Student: The target is small ribosomal subunit protein bS18 from Alphaproteobacteria: MRKNNLNAKTRSCPLEGVGADLINYKNIKLLEQFVSERGKILPSRITGVHAKKQRALKKEIKRARALALLPYEYI

The starting binder is a nanobody, numbered sequentially rather than by an antibody scheme: QVQLQESGGGLVQAGGSLRLSCAASGRSISDFDMGWYRQAPGKERELVATITSGGTTDYADSVRGRFTIARDNAKNTVYLQMNSLNPEDTAVYYCNAILLNRREETRYDYWGQGTQVTVSS

A model of the two together, with the target as the first chain:
């Protein structure tokens, strides 16, 4: 091992340690951090959320919007 | 321009407890997702515990029930209470902070320098 693996300290999924059962429409404080001030669901390219959890976020945010718990996107 | 400084590590006998602190400076951590990671010699870094800005917590299976993560936004500090320690918990523990800026739609990452925890048998 020649090189220090400091790159292992780089970007991580912010939901990696968060169980999928905690990504749900009732957990608004969790969901809203992944929604911009305009109400747009932040893309995984920006947030670093892995694909499976990104799909869960999208699903649950849309559910929360339908239940009037989160706003829809606006200009 | 957030700086994270871990403390509270040291040598402890198996079955013992330690409390790690991660003090933040430069900016309030209230909007940050905070986590503790660890890396033992020759192993990959692993996530130990996380606490989101909204207060949601979760743990790696290997530490669940023994470790507790907590945040005190007034003291700008995150804690990791480690109970029932065993030699396999020996590692350098790192504090991590992630800010998702919802206005800018950007992400910022911060890491501490680490604190050594050594559990003797």
């Amino acid at each position: 091992m020649r090189k220090n693996n400091l790159n292992a300290k780089t970007r991580s999924c912010p939901l990696e340690g968060v169980g999928a059962d905690l990504i749900n429409y009732k957990n608004i404080k969790l969901l809203e951090q992944f929604v911009s001030e305009r109400g747009k669901i932040l893309p995984s390219r920006i947030t670093g959320v892995h694909a499976k959890k990104q799909r869960a976020l999208k699903k649950e945010i849309k559910r929360a919007r339908a239940l009037a718990l989160l706003p829809y996107e606006y200009i | 321009q957030v700086q994270l400084q871990e403390s509270g590590g040291g040598l402890v006998q198996a079955g013992g407890s330690l409390r790690l602190s991660c003090a933040a400076s430069g900016r309030s951590i209230s909007d940050f997702d905070m986590g503790w990671y660890r890396q033992a010699p020759g192993k990959e870094r692993e996530l130990v515990a996380t606490i989101t800005s909204g207060g949601t917590t979760d743990y790696a299976d290997s530490v669940r029930g023994r470790f507790t993560i907590a945040r005190d936004n007034a003291k700008n500090t995150v804690y990791l209470q480690m109970n029932s320690l065993n030699p396999e918990d020996t590692a350098v523990y790192y504090c991590n902070a992630i800010l998702l800026n919802r206005r800018e739609e950007t992400r910022y990452d911060y890491w501490g320098q680490g604190t050594q925890v050594t559990v003797s048998s």

Where do they meet?

Tutor: The nanobody's CDR loops and some framework residues cover target helix residues such as Leu22, Gln33 and Phe34, and loops bearing Pro14, Val18 and Glu37. Every structure and binding effect here is computed, not measured.

Student: In CDR3, Arg103 forms a salt bridge with the target's Glu37. Is R103Y a gain-of-affinity mutation?

Tutor: No, predicted affinity falls sharply, and no reliable pose emerges. Tyrosine may suit this acidic spot poorly, being neutral and more rigid.

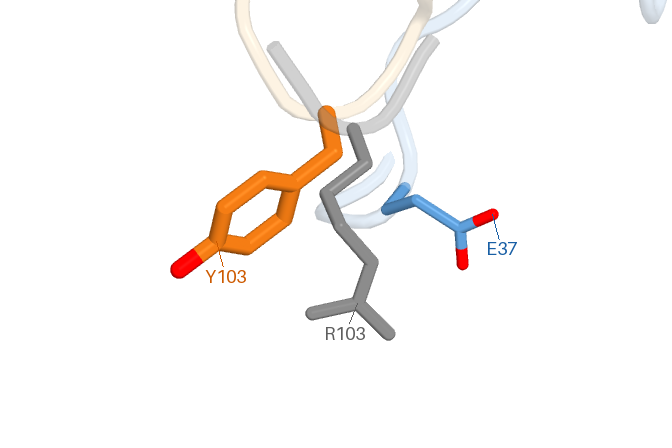
R103Y beside the target's Glu37, with the old side chain gray, the new one orange and target residues blue. Throughout, dashed lines are the polar contacts of just the one model drawn; a bond that most other predictions lack is treated as absent in the text.

Student: Asp109 in CDR3 just grazes the target's Arg11 and Ser12. What is the expected effect of D109R?

Tutor: It should greatly diminish binding, and the complex cannot be modelled confidently. A positive charge near Arg11 may be repelled.

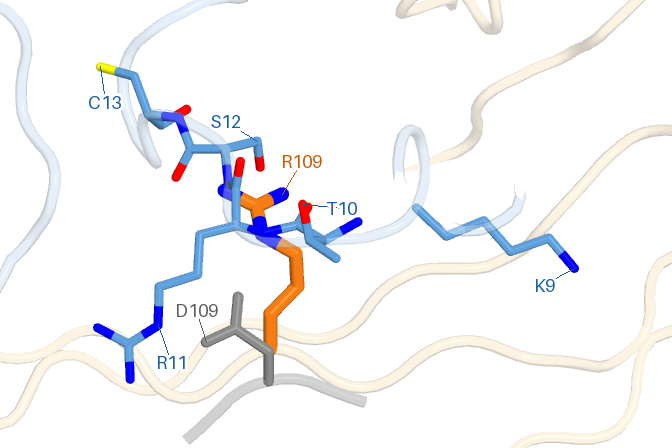
D109R laid onto the earlier pose, near target residues Lys9 to Cys13.

Student: Gly54 in CDR2 brushes the target's Lys29 and Gln33, while Ile98 in CDR3 rests on its Pro14. Is G54F/I98S stronger or weaker than the baseline, our best design so far?

Tutor: Far weaker in prediction, with no dependable pose. Phenylalanine might crowd the helix, or serine give up a hydrophobic contact; the effects can't be separated.

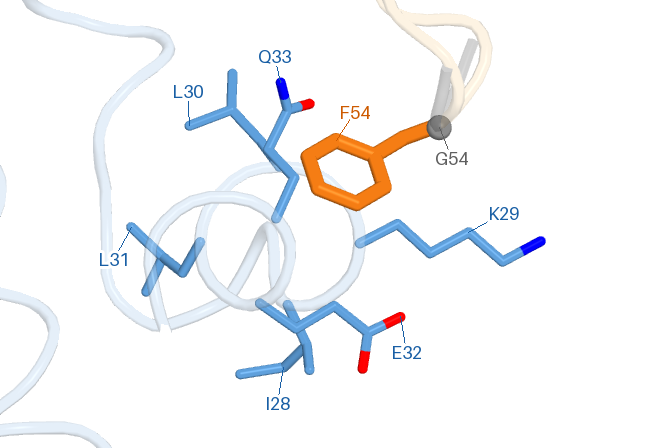
G54F laid onto the earlier pose, beside target residues Ile28 to Gln33.

Student: Thr106 in CDR3 hardly reaches the target's Ile46. Does T106D gain affinity?

Tutor: No, predicted affinity is about unchanged, so we keep threonine. Aspartate is just as peripheral. The binder's Arg103 loses its salt bridge, so that bridge alone probably doesn't explain the R103Y result.

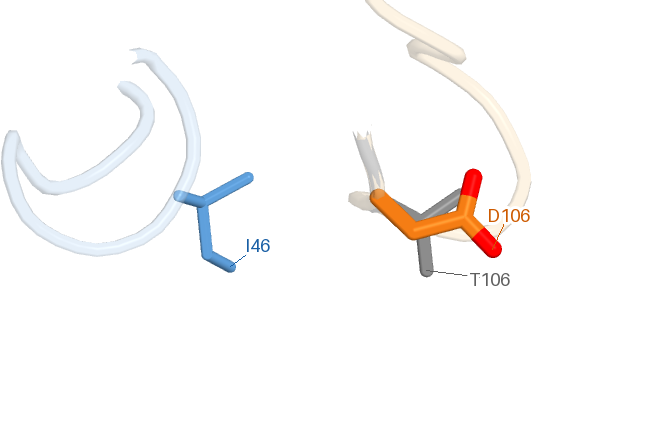
T106D beside the target's Ile46.

Student: Asp58 in CDR2 contacts the target's Gly17, Val18 and Leu22 and hydrogen-bonds to Gly19. Arg102 in CDR3 bonds to the target backbone at Glu32, Val35, Ser36 and Glu37. What should D58Y/R102N do?

Tutor: It is expected to diminish binding, and the pose becomes uncertain. Asparagine may be too short for arginine's network, though the tyrosine could also be responsible.

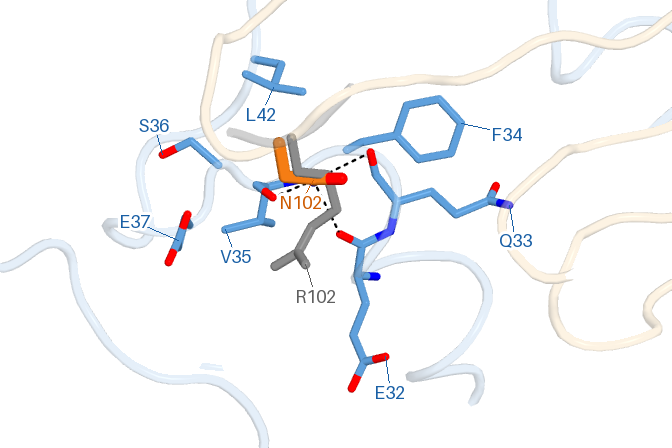
R102N with target residues Glu32 to Glu37 and Leu42.

Student: Glu105 in CDR3 lies against the target's Ser36 and Leu42 and forms a salt bridge with its Lys40. Is E105L stronger or weaker?

Tutor: Much weaker, by prediction, with no trustworthy pose. Leucine cannot pair with lysine, which suggests that greasy contact alone is insufficient here.

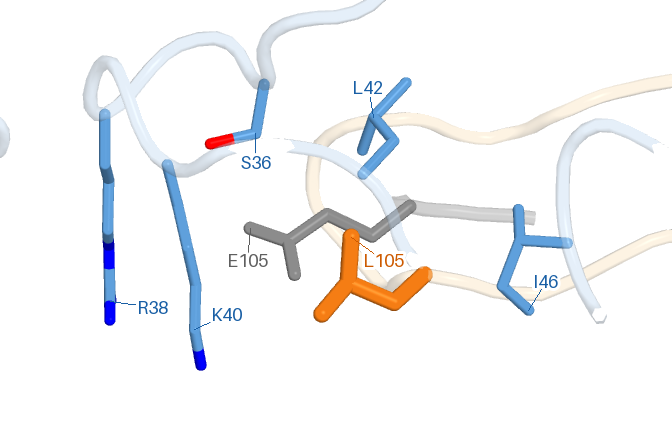
E105L among the target's Ser36, Arg38, Lys40, Leu42 and Ile46.

Student: Thr52 in CDR2 skims the target's Val18 and Gln33. Does T52V raise affinity?

Tutor: Yes, predicted affinity improves, and this becomes the baseline. Valine adds only a faint touch on the target's Pro14, so contacts explain little. Swapping a hydroxyl for a methyl may suit these largely nonpolar neighbours.

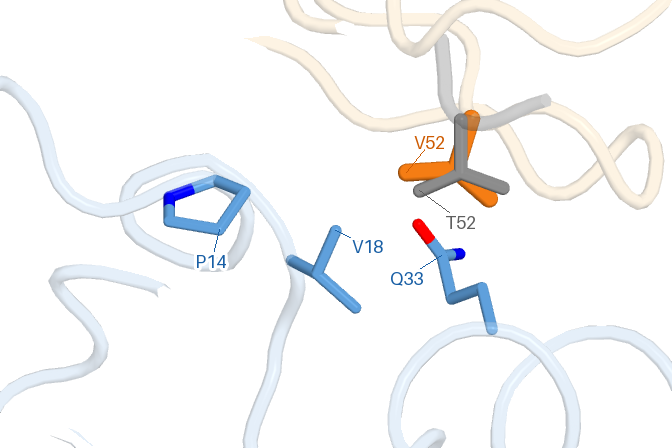
T52V near the target's Pro14, Val18 and Gln33.

Student: Asp33 in the binder's CDR1 hydrogen-bonds to the target's Gln33. What do you expect from D33F?

Tutor: Enhanced binding is predicted, and we carry it forward. The ring sits against the target's Pro14, Gln33 and Phe34. The binder's Ser53 also settles against Gln33, although its Arg107 loses a hydrogen bond to Ser12. Covering a hydrophobic patch apparently outweighs the lost polar bonds.

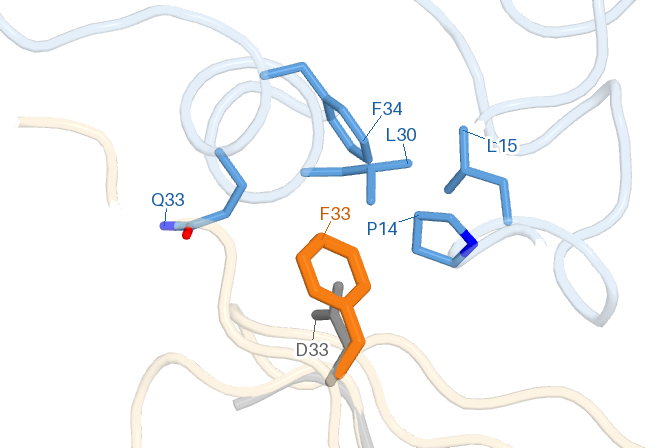
D33F among the target's Pro14, Leu15, Leu30, Gln33 and Phe34.

Student: With Phe33 now on those three target residues, is F33Q stronger or weaker?

Tutor: Weaker, the prediction says. Glutamine keeps only the Pro14 contact, and its polar amide probably covers the patch less well.

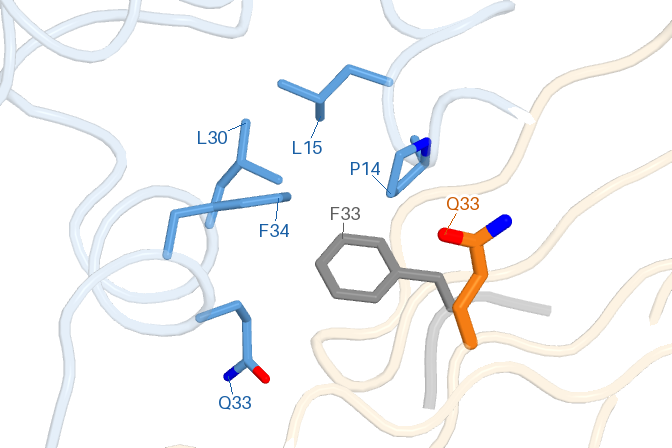
F33Q with the target's Pro14, Leu30, Gln33 and Phe34.

Student: From the same Phe33, is F33W a gain in affinity?

Tutor: No, modelled affinity drops. Tryptophan contacts the target's Ser12 and Pro14, bonding to the latter's backbone, but leaves Gln33 and Phe34. The binder's Thr50 and Ser53 lose packing too. The larger ring seemingly doesn't fit where phenylalanine does.

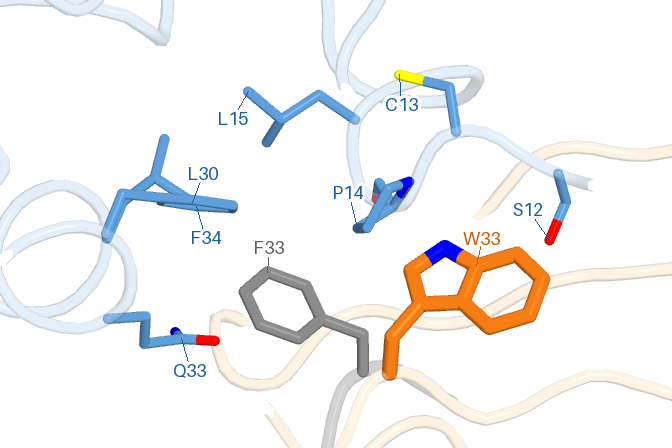
F33W with target residues Ser12 to Leu15, Leu30, Gln33 and Phe34.

Student: The binder's Ile98 rests on the target's Pro14. Its Arg107, in CDR3, lies against the target's Thr47 and like-charged Arg11, and bonds to the backbone of Ser12 and Thr47. How should I98L/R107G affect binding?

Tutor: It is expected to diminish it severely. The pose shifts, with leucine still on Pro14 and glycine making just a backbone hydrogen bond to Arg11. Arginine's bonds may be worth more than relief from repulsion, but neither mutation is tested alone.

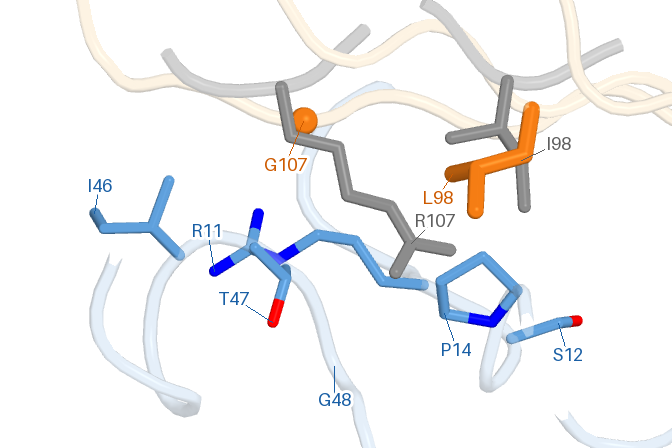
I98L/R107G with the target's Arg11, Ser12, Pro14 and Ile46 to Gly48.

Student: In CDR2, Ser53 hydrogen-bonds to the target's Gln33, and Thr56 to its Asn27. Is S53V/T56I stronger or weaker than the baseline?

Tutor: Stronger in prediction, making it the new baseline. Val53 meets the target's Lys29, Leu30 and Gln33, and Ile56 its Val18 and Leu22. The binder's Phe33 now reaches Leu30 and its Val52 packs against Val18, while its Thr50 leaves Gly17. The pair probably extends the hydrophobic surface buried, though neither can claim the credit alone.

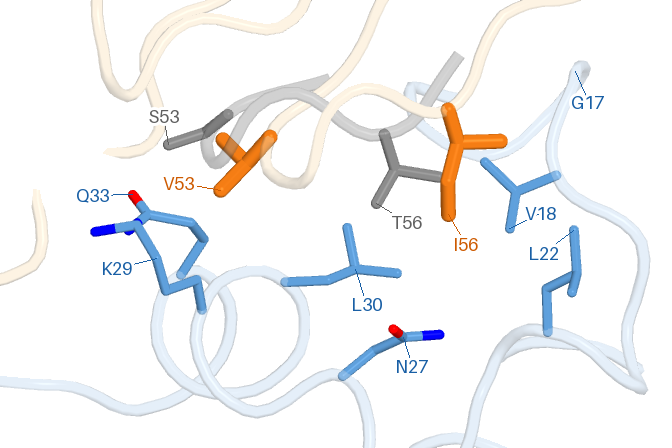
S53V/T56I with the target's Val18, Leu22, Asn27, Lys29, Leu30 and Gln33.

Student: Leu100 in CDR3 sits against the target's Phe34 and Thr47. Does L100W gain affinity?

Tutor: No, predicted affinity falls steeply. Tryptophan adds contacts with the target's Pro14, Gln33 and Leu42, plus a hydrogen bond to Gln33's backbone. However, the binder's Arg102 loses its backbone pairing with Glu37, despite gaining a bond to Ser36, and its Ile56 leaves Val18. The bulk may displace its neighbours, so more contacts need not mean a better fit.

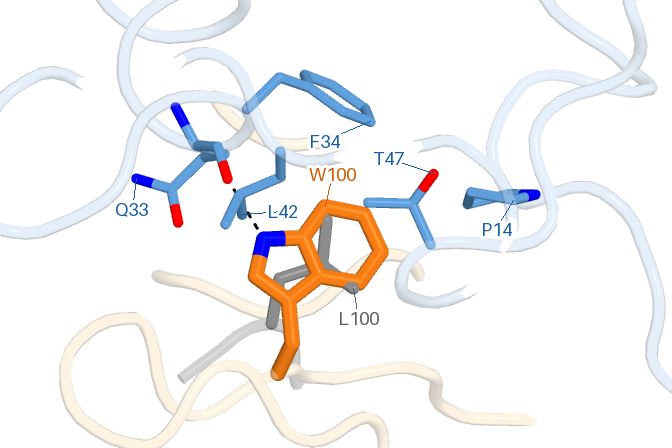
L100W among the target's Pro14, Gln33, Phe34, Leu42 and Thr47.

Student: The binder's Phe33 now touches the target's Pro14, Leu30, Gln33 and Phe34. What is expected of F33W on this baseline?

Tutor: Greatly diminished binding is predicted. Only the Pro14 contact survives. Tryptophan again seems a poor fit, perhaps with more to lose now.

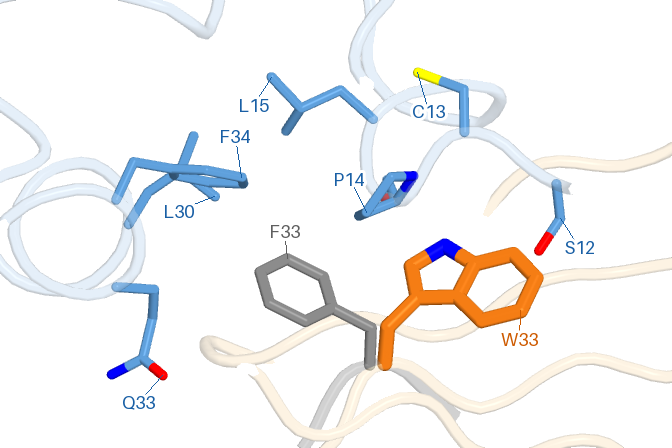
F33W with the target's Pro14, Leu30, Gln33 and Phe34.

Student: The binder's Val52 lies against the target's Val18. Is V52F stronger or weaker?

Tutor: Weaker, as modelled. The ring keeps Val18 and reaches the target's Leu30, but the binder's Phe33 loses Leu30, its Val53 loses Gln33 and its Ile56 loses Val18. It probably crowds an already snug cluster.

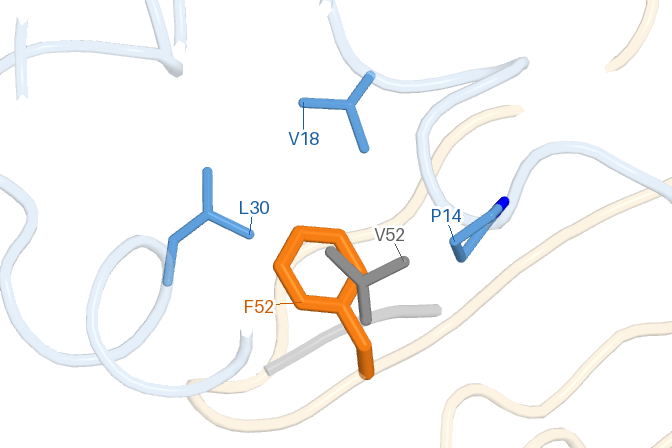
V52F near the target's Pro14, Val18 and Leu30.

Student: The binder's Phe33 and Ile98 both touch the target's Pro14, with Phe33 covering the adjoining helix too. Is F33D/I98K a gain in affinity?

Tutor: No, the predicted loss is large, and no convincing pose remains. Burying two charges on a hydrophobic patch is likely costly, though their shares are unknown.

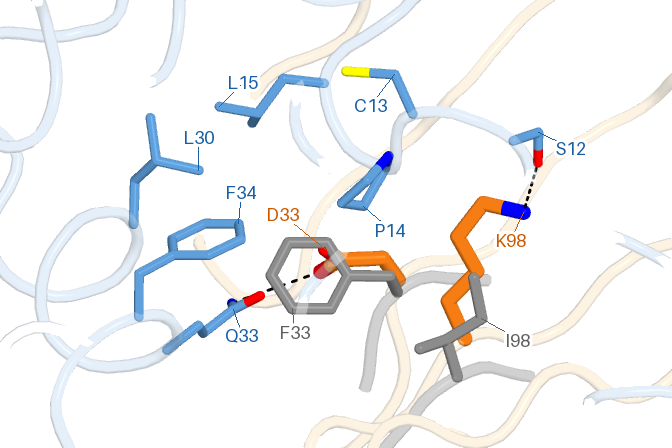
F33D/I98K with target residues Ser12 to Leu15, Leu30, Gln33 and Phe34.

Student: Which candidate is best overall?

Tutor: The one carrying D33F/T52V/S53V/T56I, which has a confidently modelled interface and is predicted to bind far better than the start: QVQLQESGGGLVQAGGSLRLSCAASGRSISDFFMGWYRQAPGKERELVATIVVGGITDYADSVRGRFTIARDNAKNTVYLQMNSLNPEDTAVYYCNAILLNRREETRYDYWGQGTQVTVSS

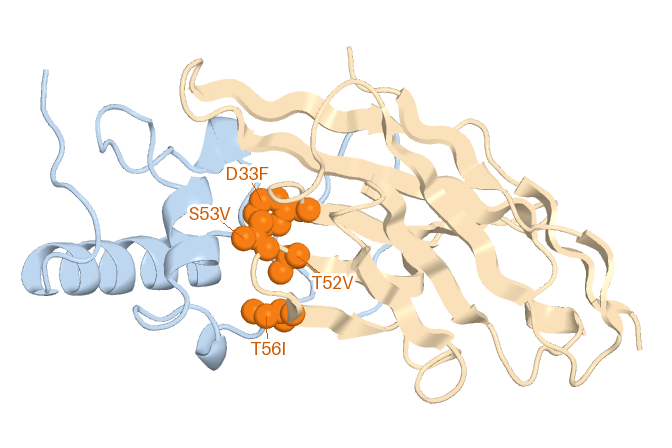
The final complex, with the target pale blue, the binder pale orange and the mutated side chains as orange spheres.

Student: So what does this target want from a binder?

Tutor: The predictions favor well-fitted hydrophobic side chains over the target's Pro14, Val18, Leu22, Leu30 and Phe34. On the binder, that means phenylalanine at 33, valine at 52, Val53 and Ile56 as a pair, and leucine at 100. They also favor keeping CDR3's charged residues: Arg103 beside the target's Glu37, Glu105 paired with its Lys40, and Asp109 near its Arg11. Asp58, Ile98, Arg102 and Arg107 look worth keeping too, although they are only changed in combinations.

They disfavor polar side chains at 33, tryptophan at 33 or 100, phenylalanine at 52, and a new positive charge at 109.